Designing a minibinder against D-alanine--D-alanine ligase

The starting design is a 76-residue minibinder with two helices and a loop at its tail, and it has no reliably predicted position on its target. That target is D-alanine--D-alanine ligase from Gammaproteobacteria, an enzyme that supplies a dipeptide for the bacterial cell wall.

Target sequence: MKALKQQKIAVLYGGNSAERDVSLASGQAVLAALRQQGYDVQGIDTKDFPLEKLKEQGIERVFNILHGRGGEDGSLQGLLEQLAIPYTGCGVMTSALTMDKMRTKMLWKAFGLPIADMVIVHKSQFAELDCEAVVKKLGLPLMVKPSQEGSSVGLTKVKTVDELQGAVAYALQFDETVLIEEWLAGDEFSVPVLDGEVLPAVKIVPEGEFYDYEAKYVSDNTQYFCPAGLSEEREQEIRTLVKRAYDIVGCRGWSRIDVMSDAQGNFRLVEVNTTPGMTSHSLFPKSAKTVGYSFEQLVEKILELSV

Starting binder: SARRRFRRALERAHEFIRERFERRAARIRAILRRRGPGDRSPSTARKRRLLRRNRREMADADRKFAKPDAALRRDE

Modelled complex:
Amino acid sequence: MKALKQQKIAVLYGGNSAERDVSLASGQAVLAALRQQGYDVQGIDTKDFPLEKLKEQGIERVFNILHGRGGEDGSLQGLLEQLAIPYTGCGVMTSALTMDKMRTKMLWKAFGLPIADMVIVHKSQFAELDCEAVVKKLGLPLMVKPSQEGSSVGLTKVKTVDELQGAVAYALQFDETVLIEEWLAGDEFSVPVLDGEVLPAVKIVPEGEFYDYEAKYVSDNTQYFCPAGLSEEREQEIRTLVKRAYDIVGCRGWSRIDVMSDAQGNFRLVEVNTTPGMTSHSLFPKSAKTVGYSFEQLVEKILELSV
Amino acid sequence: SARRRFRRALERAHEFIRERFERRAARIRAILRRRGPGDRSPSTARKRRLLRRNRREMADADRKFAKPDAALRRDE
């Protein structure tokens, strides 16, 4: 196998998903870092390029920075496997699994890992939804979300029973399966994992009620803390939990696992991000910096882990 | 009836979504207003793009609620 600096590398970014703008920004940062480090690298916006032609272009390795559908759902990974092109991040099975919140959470629950209590609603069952029974079981407020969408797409906080049916109908416009979850009133954390090593947790403090689209992309006032302000015991607890969550779903290379706490401070697993953001303000590089990685070193490490 | 409740649920969902998009637009406009029309920073450019995207997403939601999936319109 050729040394990495002798290979033609493509950074894949952009695409057609709801995450396009973040992917473009992350991709440009990654591309710049790899060029600075002397790699033979080109950026490819997948909106404009038929991916089956990567081999004809001479591409020998892919740094995947496509967020959301088309980049995190296993379809890209499946294509790259057939082209025999090594790529960064999780493989086909893990990418497909972790894109699906319902199935990911059911797997974690089966291994005894903590998740929020939930009711699952399939589109075919919508007419029979008993909102009063759901509220009696889970309380209020509730979180309603589509199973397979990222970046807070279709997400709704429900404060009264009268709002629940509308929130479920909205989420069903994005997916055939919707999760209605108990509200987690504690803190929000995002926990990067690099080469199976869990990095320090990042605490997220949104201006509003939770870390939604508004907090991510509109507000200038969302705060991020790393270190997270957890005691050593609690930091070890969240890292041990995240390591198990990462291994159970079969992650490799790098990923980021989101965790929330309930009112008593108990951690609950939320989701996996198999292609985390990599802008200068993103959580993964923020955490990695606390343990000595420059942005360029982090990007290079992720590339070195590609298979 | 189940059909009547279903239609009311779709109407309420549409209202929730429009209110959410309208609130987001108002917040972005307030940020842009504080920065002034001459601000050329990348952050301001992103906010302007978000406002345009927000309008497109609201229009898409309007189209979705005008033609809901057949499975959501179950017969009694």
């Amino acid at each position: 196998m050729k040394a990495l600096k002798q290979q033609k590398i493509a950074v894949l970014y952009g695409g057609n998903s709801a995450e396009r703008d973040v992917s473009l920004a992350s991709g440009q940062a990654v591309l710049a870092a790899l060029r600075q480090q002397g790699y033979d690298v080109q950026g490819i916006d997948t909106k404009d390029f038929p991916l089956e032609k990567l081999k004809e272009q001479g591409i020998e390795r892919v740094f995947n920075i496509l967020h959301g559908r088309g980049g995190e759902d296993g379809s890209l990974q499946g294509l790259l496997e057939q082209l025999a092109i090594p790529y960064t991040g999780c493989g086909v099975m893990t990418s497909a699994l972790t894109m699906d919140k319902m199935r990911t959470k059911m797997l974690w629950k089966a291994f005894g890992l903590p998740i929020a209590d939930m009711v699952i609603v399939h589109k075919s069952q919508f007419a029979e939804l008993d909102c009063e029974a759901v509220v009696k079981k889970l309380g209020l407020p509730l979180m309603v979300k589509p199973s397979q969408e990222g970046s807070s797409v279709g997400l709704t906080k429900v404060k009264t029973v009268d709002e629940l049916q509308g929130a479920v109908a909205y989420a069903l416009q994005f997916d055939e399966t919707v999760l209605i979850e108990e509200w987690l009133a504690g803190d929000e954390f995002s926990v990067p994992v690099l080469d199976g090593e869990v990095l320090p947790a990042v605490k997220i403090v949104p201006e509003g009620e939770f870390y939604d689209y508004e907090a991510k992309y509109v507000s200038d006032n969302t705060q991020y803390f790393c270190p997270a302000g957890l005691s050593e015991e609690r930091e070890q607890e969240i890292r041990t939990l995240v390591k198990r969550a990462y291994d159970i779903v079969g992650c490799r290379g790098w990923s980021r696992i989101d965790v929330m706490s309930d009112a008593q401070g108990n951690f609950r697993l939320v989701e996996v991000n198999t292609t985390p953001g990599m802008t200068s303000h993103s959580l993964f590089p923020k955490s990695a910096k606390t343990v000595g990685y420059s942005f360029e070193q982090l990007v290079e490490k992720i590339l070195e882990l590609s298979v | 009836s189940a059909r009547r409740r279903f239609r009311r649920a779709l109407e309420r969902a549409h209202e929730f979504i429009r209110e959410r998009f309208e609130r987001r637009a108002a917040r972005i406009r307030a940020i842009l207003r504080r920065r002034g029309p001459g601000d050329r920073s990348p952050s301001t450019a992103r906010k302007r793009r978000l406002l345009r995207r927000n309008r497109r997403e609201m229009a898409d939601a309007d189209r979705k609620f005008a033609k809901p999936d057949a499975a959501l319109r179950r017969d009694e």

All structures and binding effects described here are computed predictions, with no laboratory measurement behind them. Each variant is made from the baseline, the best design so far, and compared with it. Substitutions are always in the binder.

The first variant has glutamine in place of Arg5 in the first helix and arginine in place of Lys64 in the second. It scores level with the baseline. One substitution removes a positive charge and the other preserves one, but the binder's placement remains too uncertain to assign contacts.

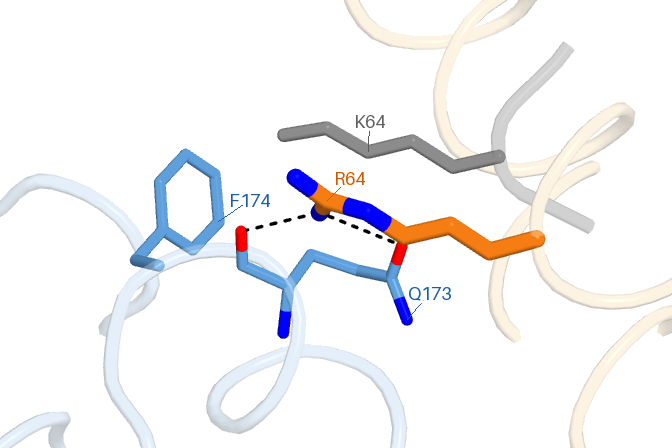
Arginine in place of Lys64 near the target's Gln173 and Phe174, with the old side chain gray, the new one orange and target residues blue. Dashes in these pictures mark polar contacts in a single prediction; the description keeps to bonds found in a majority of the models.

Valine in place of Ala9 in the first helix, with phenylalanine in place of Arg74 in the tail, brings no predicted change. Both add hydrophobic surface, yet the binder still finds no definite site.

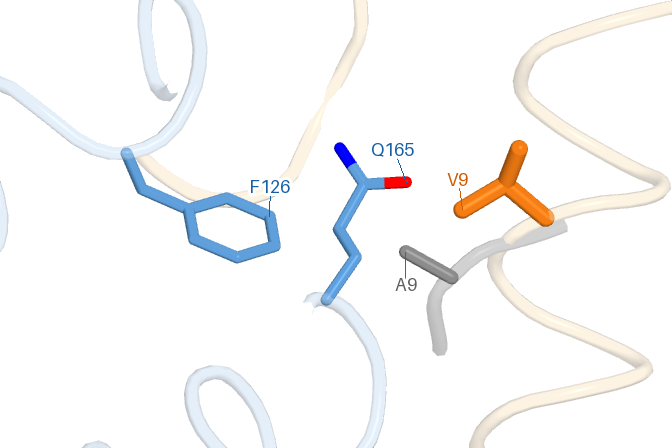
Valine in place of Ala9, with the target's Phe126 and Gln165.

Leucine in place of Arg35 in the first helix, together with isoleucine in place of Lys47 in the second, gives a predicted loss. Two positive side chains become hydrophobic, but without a dependable pose, contacts cannot explain the result.

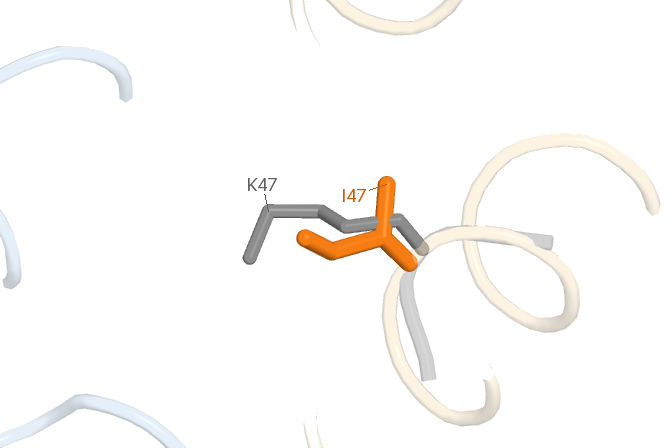
Isoleucine in place of Lys47, with the old binder laid onto the new pose and no target residue near enough to draw.

With glutamate in place of Ala71, the score holds steady. The extra negative charge in the tail leaves the docking unresolved.

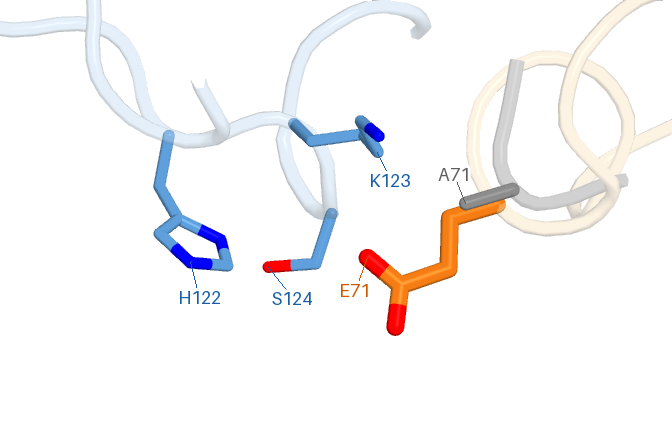
Glutamate in place of Ala71, with the target's His122, Lys123 and Ser124.

Leucine in place of Phe6 also scores about the same. Trading this first-helix ring for a smaller hydrophobic group does not settle the binder, and the starting design remains the baseline.

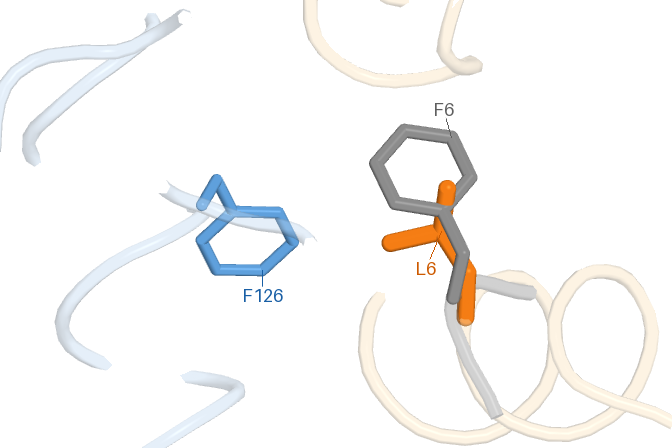
Leucine in place of Phe6, with the target's Phe126.

Glutamine in place of Phe16, midway along the first helix, scores far above the baseline. The binder now takes a well-defined pose, with Gln16 resting against the target's Thr156 and hydrogen bonding to the backbone of Lys157, both in a strand. Exposed strand backbone offers polar groups that an amide can pair with and a phenyl ring cannot, which plausibly helps fix the binder here. This variant becomes the baseline.

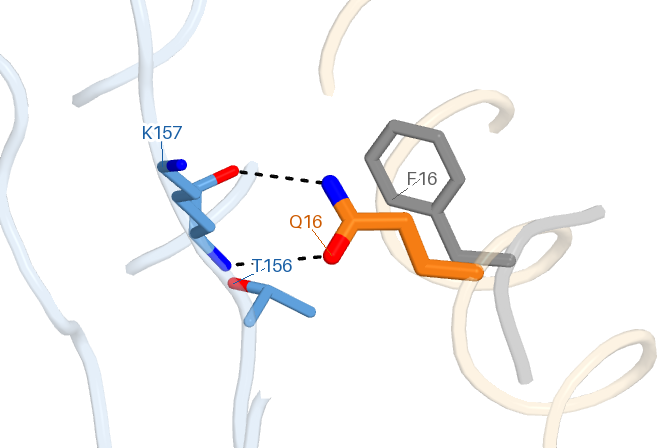
Glutamine in place of Phe16 by the target's Thr156 and Lys157, with the old binder laid onto the new pose.

Next come alanine in place of Arg12 and histidine in place of Arg27, both in the first helix, for a predicted gain. Arg12 forms a salt bridge with the target's Glu163, whereas alanine makes no lasting contact. Arg27 pairs with the target's Glu207 and Glu214 and touches Ser219; histidine hydrogen bonds to Glu214 and lies against it, Val218 and Ser219. The salt bridge to the target's Asp220 also passes from binder Arg34 to Arg35. The compact ring's fit may outweigh the lost charge pairs, though neither substitution can be credited alone. Both are kept.

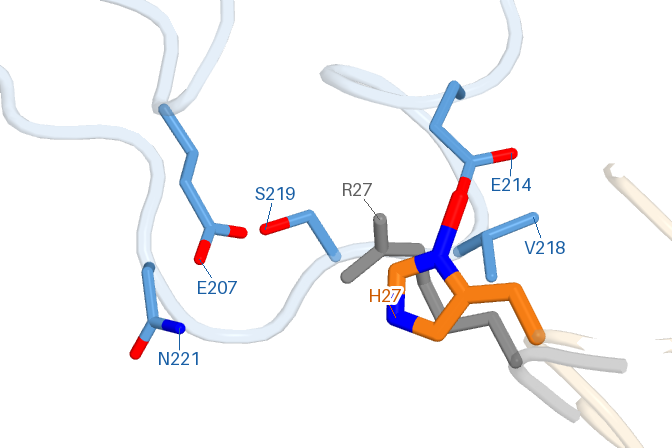
Histidine in place of Arg27, with the target's Glu207, Glu214, Val218 and Ser219.

Arginine in place of Gln16, combined with serine in place of Arg74, produces a large predicted loss. In the baseline, Gln16 bonds to the target's Lys157 backbone and Arg74 to its Gln165; the variant has no trustworthy pose at all. Arginine, like phenylalanine, may be too bulky at position 16, and it would bring positive charge near Lys157. The tail substitution could also contribute.

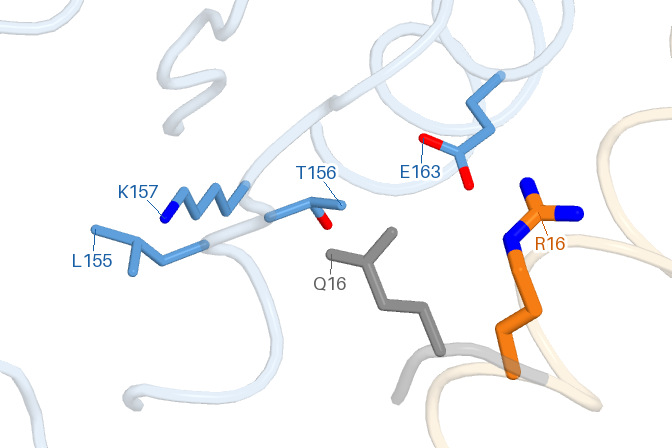
Arginine in place of Gln16, with the target's Leu155, Thr156, Lys157 and Glu163.

Asparagine in place of Ile17 scores above the baseline. Isoleucine sits against the target's Gly154, Leu155, Thr156 and Tyr170. Asparagine stays against Tyr170 and hydrogen bonds both to it and to the Gly154 backbone, suggesting that this spot prefers a short polar group to hydrophobic bulk. Elsewhere, binder Ala13 meets Thr156, Arg24 gains a salt bridge with Glu214, and Lys47 bonds to the Val218 backbone. Asn17 is carried forward.

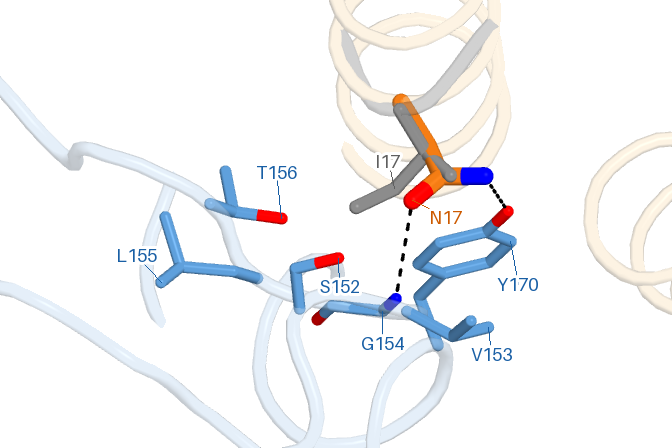
Asparagine in place of Ile17, with the target's Gly154, Leu155, Thr156 and Tyr170.

Glycine in place of Ala9 and methionine in place of Arg24 together yield a predicted gain. Ala9 leans on the target's Glu163, while glycine only grazes Glu163, Gly166 and Ala167. Arg24 hydrogen bonds to the target's Ser152, pairs with Glu214 and touches Tyr213 and Val218; methionine simply rests on Glu214.

These thinner contacts do not explain the gain, but the surroundings may. Binder Arg23 takes over the Glu214 salt bridge, and in the second helix Arg46 and Arg53 bond to the backbones of the target's Tyr217 and Gly150, although Lys47 loses its bond to Val218. Both substitutions join the baseline, their separate effects unknown.

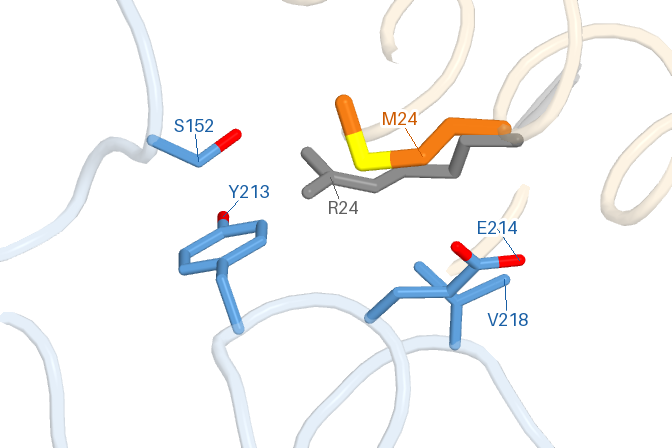
Methionine in place of Arg24, with the target's Ser152, Tyr213, Glu214 and Val218.

Leucine in place of Phe6, now in a docked binder, scores level with the baseline. The ring covers the target's Phe126, Gln165, Gly166 and Ala169, whereas leucine reaches only Gln165. Binder Arg5 loses its salt bridge with Asp162 and Arg46 its bond to Tyr217, while His27 switches its hydrogen bond from Glu214 to Glu207, and Met24 and Lys47 engage Val218. These shifts may offset one another. Phe6 stays.

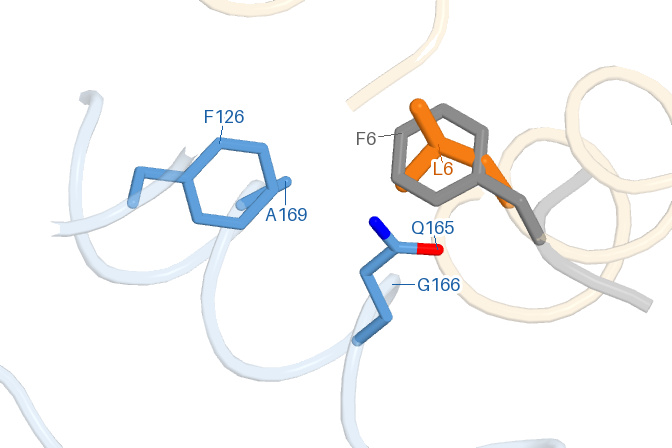
Leucine in place of Phe6, with the target's Phe126, Gln165, Gly166 and Ala169.

A predicted loss follows from tyrosine in place of Arg34, near the end of the first helix. Arginine only brushes the target's Asp220, tyrosine has no stable partner, and binder Arg46 loses its bond to the Tyr217 backbone. Positive charge near Asp220 may help, but so faint a contact explains little. Arg34 is retained.

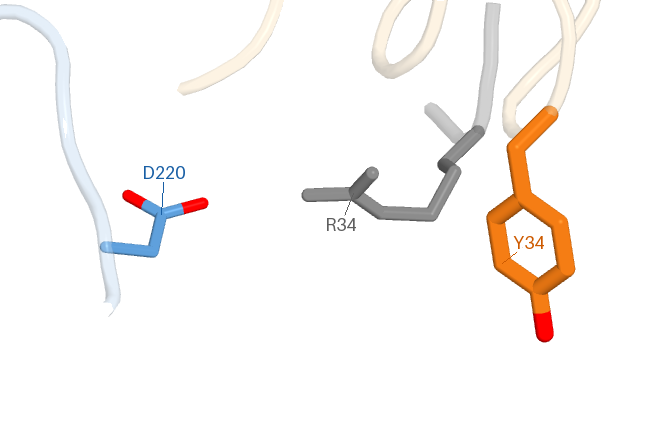
Tyrosine in place of Arg34, with the target's Asp220.

Tyrosine in place of Arg20 in the first helix, with glutamate in place of Leu50 in the second, scores below the baseline. Arg20 hydrogen bonds to the target's loop backbone at Ser152 and Leu155, while tyrosine merely touches Ser152. Leu50 nestles against the target's Tyr213 and Tyr217, a contact that charged glutamate fails to hold. Binder Asn17 picks up the loop bonds, but Met24 and His27 weaken their hold around Glu214 and Ser219. Either substitution could be responsible, and neither is kept.

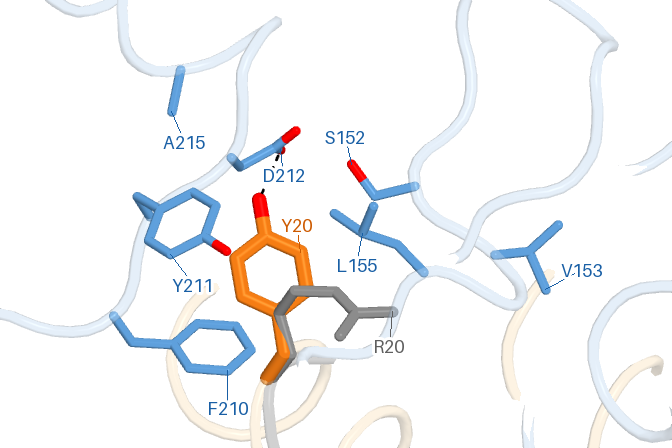
Tyrosine in place of Arg20, with the target's Ser152, Val153 and Leu155.

Tyrosine in place of Leu72 in the tail makes no appreciable difference to the prediction. Leucine lies among the target's Lys123, Phe126, Leu172 and Gln173. Tyrosine instead touches Ala169 and Gln173 and hydrogen bonds to the latter, apparently an even exchange of packing for a polar contact. Leu72 remains.

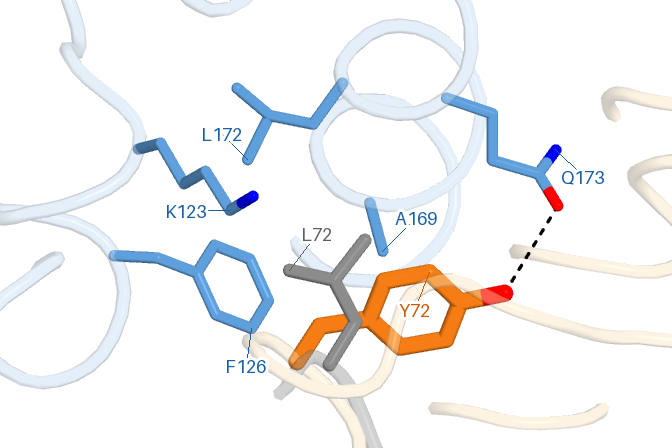
Tyrosine in place of Leu72, with the target's Lys123, Phe126, Ala169, Leu172 and Gln173.

The best design overall therefore carries Gly9, Ala12, Gln16, Asn17, Met24 and His27. It scores far above the start and has a confidently predicted interface.

Final binder: SARRRFRRGLEAAHEQNRERFERMAAHIRAILRRRGPGDRSPSTARKRRLLRRNRREMADADRKFAKPDAALRRDE

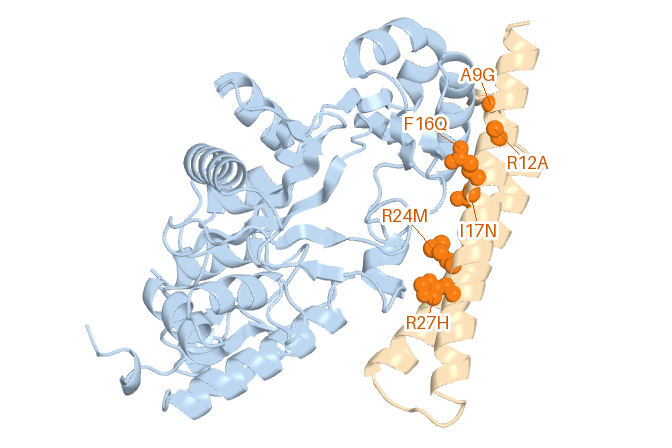
The final complex, with the target pale blue, the binder pale orange and side chains that differ from the start as orange spheres.

The predictions favor a binder that offers hydrogen bonds to the target's exposed backbone from Ser152 to Lys157. The clearest evidence is for modest-sized amides, glutamine at binder position 16 and asparagine at 17, the latter also engaging the target's Tyr170. Arg20 bonds to the same stretch. Farther along, the favored design sets Met24 and His27 against the target's Glu214 region and Leu50 against Tyr213 and Tyr217, though these positions were only changed in paired substitutions. Binder Arg5, Arg23, Arg35 and Arg49 meet the target's Asp162, Glu214, Asp220 and Asp21, respectively.

Position 6 tolerates phenylalanine or leucine, and position 72 leucine or tyrosine. The predictions argue against hydrophobic side chains at 16 and 17 and tyrosine at 34 and, less certainly, against arginine at 16, tyrosine at 20 and negative charge at 50.